Mutating a minibinder against a Bacteroidota NADH-quinone oxidoreductase

Target, NADH-quinone oxidoreductase from a Bacteroidota bacterium (possibly a single domain): MTQNWPNMYRLWSASFFDRLRQYGMLEGADRQWHLQLSAPSTWLEVATYLRHEGQVEYFVLLTATHEPPYFRLRYDLRSLLHLSDIAVSFAVPVEESVPSVATVWPAAAWQEREAYDLVGVRFVGHPDLRRILLPADWEGHPLQKGYLFPETYHGVSLRYEPPDAAL

Starting minibinder: GEEEKEEKAYEALKFLVALMKVGEEGFSEEEKERLEKIEERLEDVFEEVDPEYIQEAYSEIENNPELYEDMESKEELFDLIEETLDQ

Folding the sequences together gives this model.
Amino acid sequence: MTQNWPNMYRLWSASFFDRLRQYGMLEGADRQWHLQLSAPSTWLEVATYLRHEGQVEYFVLLTATHEPPYFRLRYDLRSLLHLSDIAVSFAVPVEESVPSVATVWPAAAWQEREAYDLVGVRFVGHPDLRRILLPADWEGHPLQKGYLFPETYHGVSLRYEPPDAAL
Amino acid sequence: GEEEKEEKAYEALKFLVALMKVGEEGFSEEEKERLEKIEERLEDVFEEVDPEYIQEAYSEIENNPELYEDMESKEELFDLIEETLDQ
């Protein structure tokens, strides 16, 4: 009674995984995979392959962190057909741009703008890369390491003094 | 029977493909949580059905948007998937 179907192994072929290994180090088992890209410049090509040949249709989350001299990016993606997760990660020097994948997953556009706005990652090929959370004239990217918040913005104090309760 | 399991999987997959299309620009945090619960339930459904059937159904559904194009609301599709899974 009795038999589980091994959906994961039969829906993604060995050749699919072999192709991914050409782009970086692939680790994982079963339903959770992680591809660490060797060259960030290949990201759009890899994303396109994942979307169309891998049926990776669900863009879950982009996480970007500033770890000088690099930005570190992690894309959490999911195939609903294969019921499997694949994460793609890489580091890029802070002065370099990352290929946008908004043409592959429209949901990426918003999250790429957020990473640009707060962290400072630039995405080449993005349809409308501009601030989304902070005002357009805000200086800098507050989630960068060592960021110093301005004391005022347009004459309004941004400084908190203890022992004020959180707002 | 097997036919019943295949029909349930087909309907759930159809509504899921439609949901991914309607929500292609993103899901709220509440919607992501709801989707996660649906996916856990889909696992049980798909494990009872031949993976070749699932792959063929997905291809048929994705290549024939007329099967779901009158489904225009994320909320409606979430409800339909959940109702299908409750059967």

All structures and effects on binding described here came from computational prediction, not from experiments.

1. In the variant with lysine in place of Glu62, the binder's predicted hold on the target was far weaker. Glu62, on the binder's third helix, had formed a salt bridge with the target's Arg51, and the variant had no reliable docking position. Putting a positive charge opposite that arginine probably turned attraction into repulsion. The starting design remained the template.

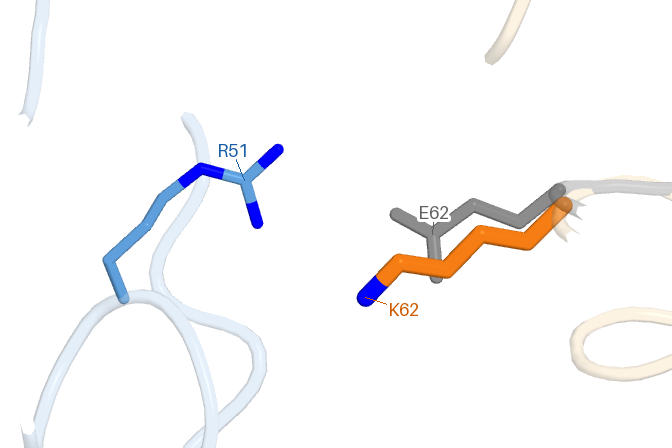
Lysine in place of Glu62, overlaid on the template's pose near target Arg51, with the old side chain gray, the new one orange and target residues blue. In every panel, a dashed line is a polar contact in that particular model; some don't hold up in repeat predictions, and the text doesn't count them.

2. Next came tyrosine in place of Phe46, alanine in place of Glu47 and lysine in place of Gln55: predicted binding worsened sharply. On the binder's second helix, Phe46 had touched target Leu83 and hydrogen-bonded through its backbone to Asn7, while Glu47 had a backbone bond to Trp5 and a salt bridge to Arg31. The binder's Gln55 had rested against target Leu11. No credible complex emerged. Losing the salt bridge may have mattered, but the mutations could not be judged separately.

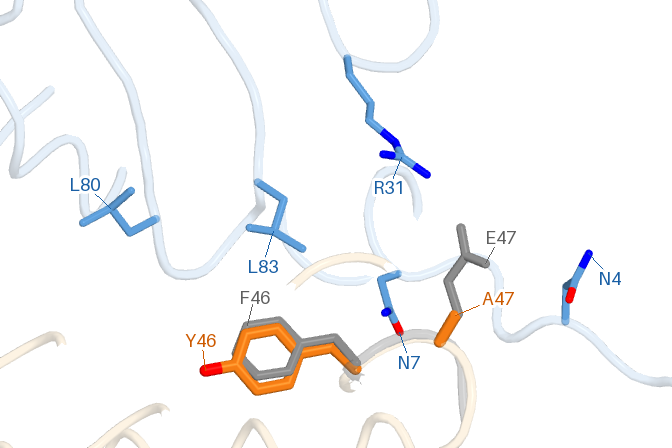
Tyrosine in place of Phe46 and alanine in place of Glu47, overlaid on the template's pose near target Asn7, Arg31 and Leu83.

3. With tyrosine in place of Ile54, asparagine in place of Tyr58 and isoleucine in place of Glu62, binding would probably be badly compromised. Among these third-helix residues, Ile54 had only grazed target Leu81, Tyr58 had lain against target Gln55 and Leu81, and Glu62 had paired with Arg51. The variant found no convincing placement, plausibly because it gave up an aromatic surface and a charge pair together.

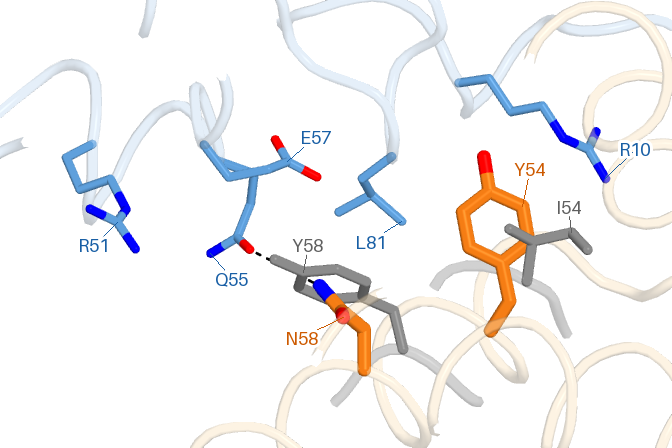
Tyrosine in place of Ile54 and asparagine in place of Tyr58, with target Arg51, Gln55, Glu57 and Leu81.

4. In the variant with isoleucine in place of Leu42, tyrosine in place of Phe46 and lysine in place of Glu47, the modelled hold was much weaker. Leu42 had brushed target Leu83, which Phe46 also contacted, and Glu47 had paired with target Arg31. The docking became uncertain. Repulsion between the new lysine and Arg31 was one possible cause, though nothing isolated it.

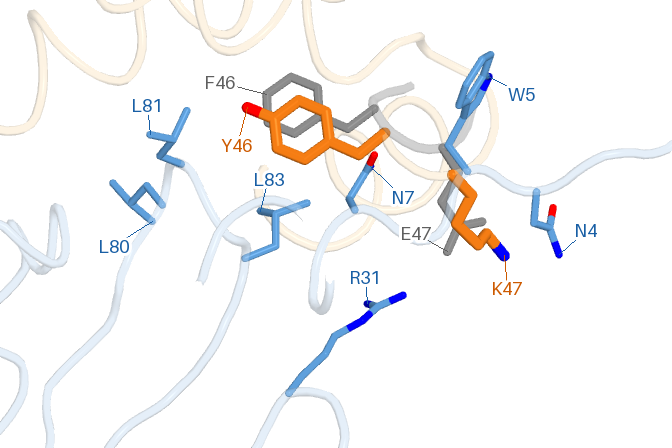
Tyrosine in place of Phe46 and lysine in place of Glu47, overlaid on the template's pose near target Trp5, Arg31 and Leu83.

5. For isoleucine in place of Leu16, the prediction was that binding improved. Both side chains, on the binder's first helix, packed against target Leu80. Elsewhere, the binder's Leu42 settled onto Leu83, while Glu43 lost its packing against target Arg31 and Pro51 its contact with target Arg10. Isoleucine is just as hydrophobic but branches nearer the backbone, so it may have subtly reseated the helices. This variant became the template.

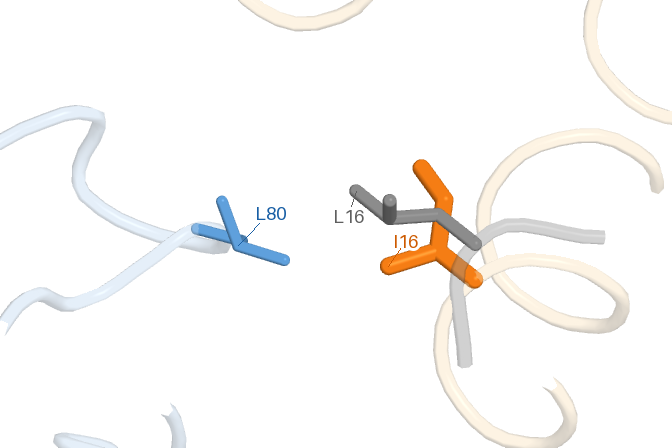
Isoleucine in place of Leu16, beside target Leu80.

6. Given methionine in place of Glu48, tyrosine in place of Pro51 and glycine in place of Tyr58, binding would likely be severely compromised. The binder docked differently. Pro51 had sat against target Trp5 and Tyr9, whereas the new tyrosine lay against Arg78, Leu83 and Asp85, hydrogen-bonding to Asp85 and the Ser84 backbone. The binder's Tyr58 had contacted target Gln55 and Leu81 and hydrogen-bonded to Glu57; the glycine instead made a backbone bond to Arg31. The methionine had no lasting contact, where Glu48 had skimmed target Asn4 and Trp5. The new contacts apparently did not repay the loss of the original arrangement.

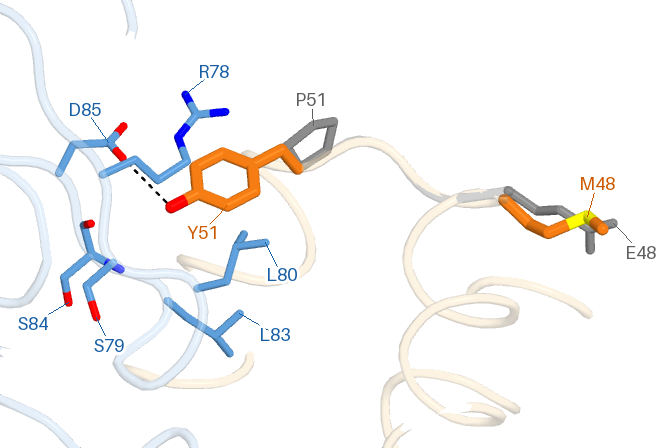
Tyrosine in place of Pro51 and methionine in place of Glu48, with the template superimposed on the variant near target Arg78, Leu83, Ser84 and Asp85.

7. In the variant with arginine in place of Glu47, serine in place of Asp50 and aspartate in place of Glu62, the computed hold was far weaker, with no dependable pose. Glu47 had bonded backbone to backbone with target Trp5, and Asp50, in a binder loop, had leaned on that tryptophan. Aspartate kept the charge of Glu62 but may have been too short to reach target Arg51. Any of the three could have been responsible.

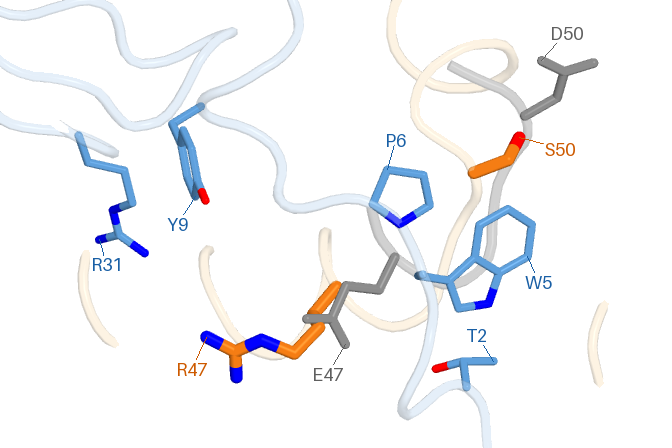
Arginine in place of Glu47 and serine in place of Asp50, with target Trp5, Pro6, Tyr9 and Arg31.

8. The next set was glutamate in place of Lys32, proline in place of Glu48 and glutamate in place of Asp50: predicted binding worsened greatly. Lys32 had donated a hydrogen bond to the backbone of target Val60, which a charged glutamate cannot do. Glu48 and Asp50 had both been near target Trp5, and proline at 48 could have distorted the second helix. The variant had no well-defined pose to tell these explanations apart.

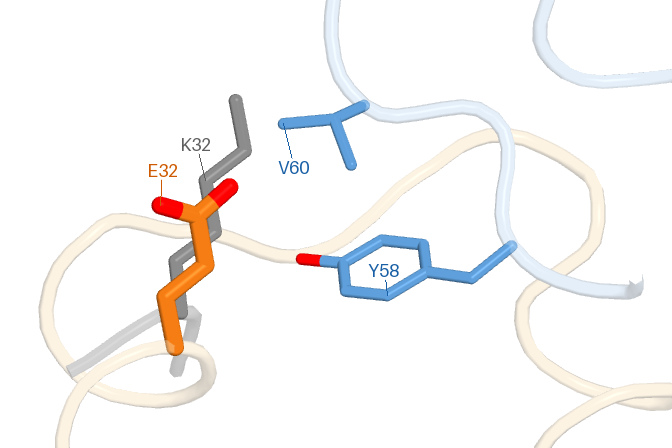
Glutamate in place of Lys32, overlaid on the template's pose near target Tyr58 and Val60.

9. With threonine in place of Ser59, binding would probably be about the same. Neither residue, on the binder's third helix, touched the target consistently, which may explain why the extra methyl group mattered little. The contact between binder Leu42 and target Leu83 dropped out, and the template kept its serine.

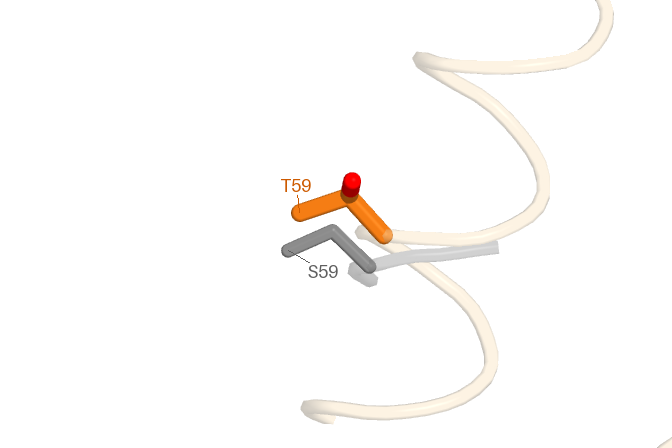
Threonine in place of Ser59, with no target residue near enough to draw.

10. In the variant with only tyrosine in place of Phe46, the predicted hold was much weaker. In this template Phe46 packed against target Leu81, and the variant could not be placed with confidence. A hydroxyl in a greasy site generally needs room and a hydrogen-bond partner, and this particular template may not have positioned it to find them.

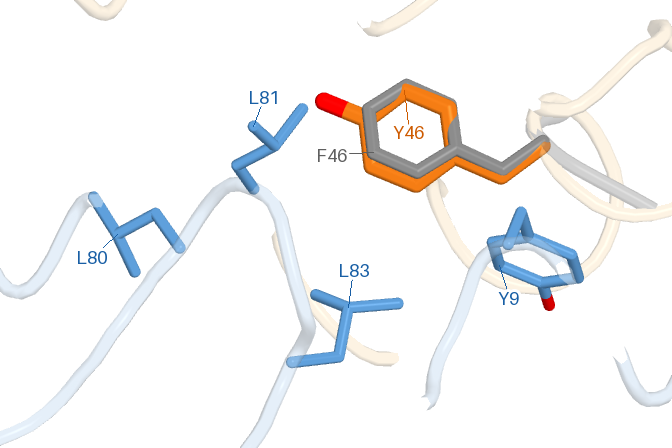
Tyrosine in place of Phe46, overlaid on the template's pose among target Tyr9, Leu80, Leu81 and Leu83.

11. Then came leucine in place of Phe46: modelled binding worsened drastically. The ring's contact with target Leu81 gave way to an unsettled complex. Leucine is hydrophobic too, so the result suggested that the site also needed the size or flat shape of a ring.

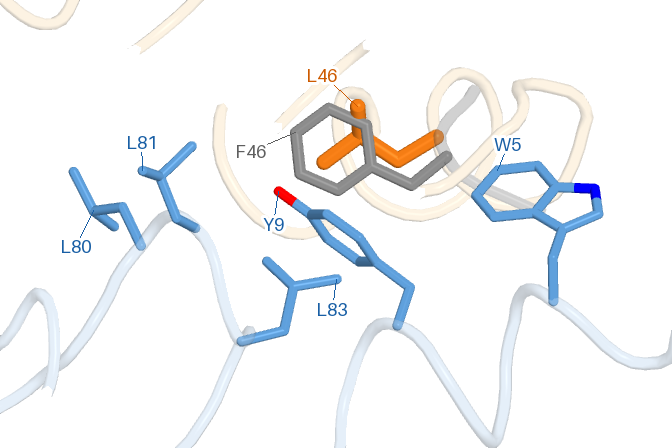
Leucine in place of Phe46, with target Trp5, Tyr9, Leu80, Leu81 and Leu83.

12. With phenylalanine in place of Glu43, methionine in place of Phe46 and lysine in place of Glu62, binding would be expected to suffer heavily. Glu43 had formed a salt bridge with target Arg31 and touched Leu83, Phe46 had met Leu81, and Glu62 had paired with Arg51. No trustworthy pose remained. The lysine had been damaging alone in the starting design, so this said little about the other two mutations.

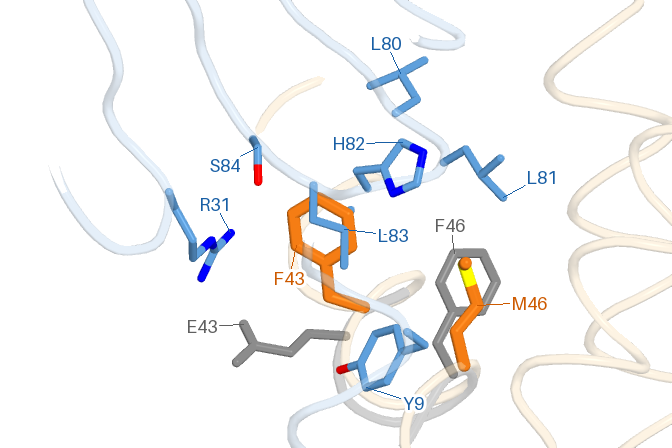
Phenylalanine in place of Glu43 and methionine in place of Phe46, overlaid on the template's pose near target Arg31, Leu81 and Leu83.

13. In the variant with alanine in place of Glu25, the computed hold was far weaker. Glu25, in the loop after the binder's first helix, had made only glancing contact with target Ala107, yet the variant lacked any clear docking position. The contacts did not explain so large an effect.

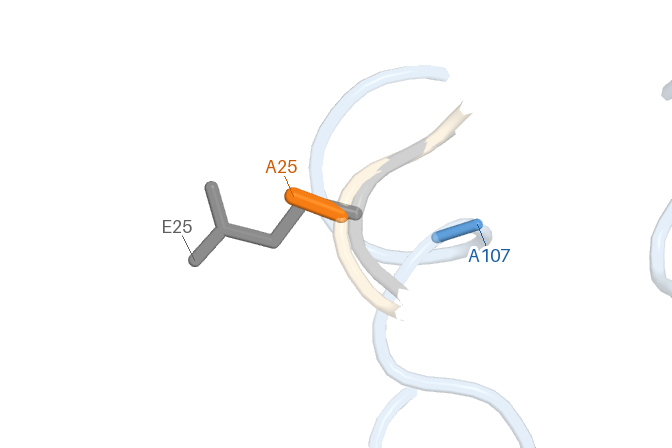
Alanine in place of Glu25, near target Ala107.

14. For tyrosine in place of Glu25, isoleucine in place of Glu39 and leucine in place of Ile54, predicted binding improved. Tyr25 packed against target Pro106, a favorable kind of ring-on-ring contact, where the glutamate had hardly reached Ala107. Glu39 had touched target Leu80 and formed a salt bridge with Arg78; Ile39 packed against both, and the binder's Glu36 took over the salt bridge. Leu54, like the isoleucine, only brushed target Leu81. Added hydrophobic contact with the charge pair preserved could explain the gain, but no single mutation could be credited. All three entered the template.

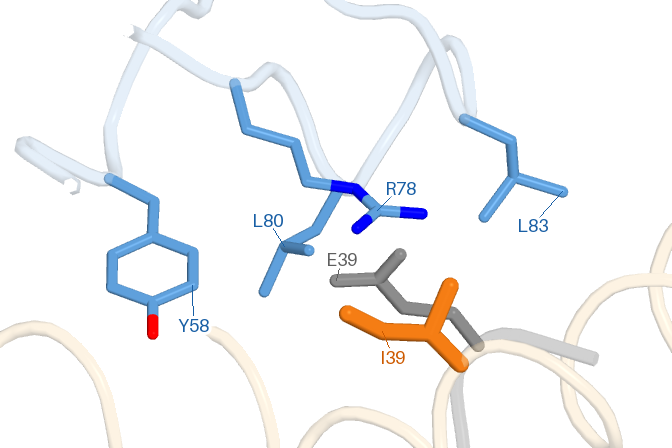
Isoleucine in place of Glu39, with target Tyr58, Arg78, Leu80 and Leu83.

15. With leucine in place of Ala12, tyrosine in place of Phe46 and lysine in place of Gln55, binding would probably be improved. Phe46 had packed against target Leu83, whereas Tyr46 contacted Tyr9, Leu81 and Leu83 and hydrogen-bonded to the Leu80 backbone. Position 12 made no sustained target contact before or after. The binder's Gln55 had skimmed target Tyr9, Leu81 and His82, and the lysine skimmed only His82. Since tyrosine alone had fared badly in variant 10, the accompanying or inherited mutations presumably let it fit here. All three were kept.

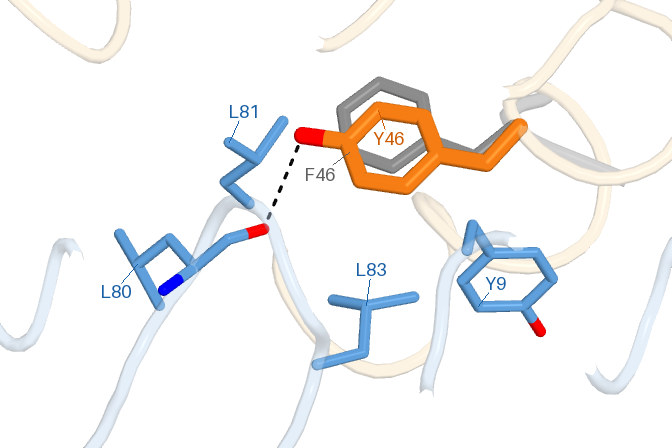
Tyrosine in place of Phe46, among target Tyr9, Leu80, Leu81 and Leu83.

Variant 15 was the best design overall, combining the mutations of variants 5, 14 and 15. It had a confidently modelled interface and was predicted to bind far better than the starting design.

Final sequence: GEEEKEEKAYELLKFIVALMKVGEYGFSEEEKERLEKIIERLEDVYEEVDPEYLKEAYSEIENNPELYEDMESKEELFDLIEETLDQ

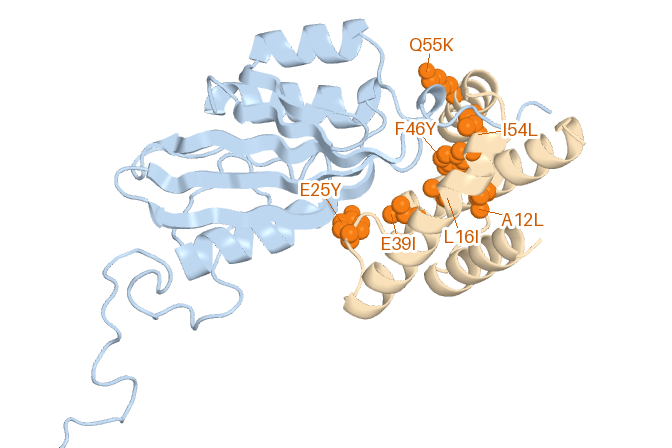
The final complex, with the target pale blue, the binder pale orange and side chains that differ from the start as orange spheres.

The predictions favored hydrophobic cover for the target's Leu80, Leu81, Leu83 and Tyr58, supplied by the binder's Ile16, Met20, Phe27, Leu35, Ile39, Leu42, Tyr46 and Tyr58. Position 46 did best with an aromatic ring, and tyrosine suited it only in the final background, where it bonded to the target's backbone. At the edges, binder Glu24 and Tyr25 met target Pro106, while Glu47, Asp50, Pro51 and Leu54 covered the target's stretch from Trp5 to Tyr9. The models also favored acidic partners for the target's arginines: Glu62 for Arg51, Glu43 for Arg31 and Glu36 for Arg78.

The clearest things to avoid, by these predictions, were lysine at binder position 62, leucine at 46 and alanine at 25. Replacing the binder's Glu47, Asp50 or Tyr58 also accompanied large predicted losses, although only in combination with other mutations.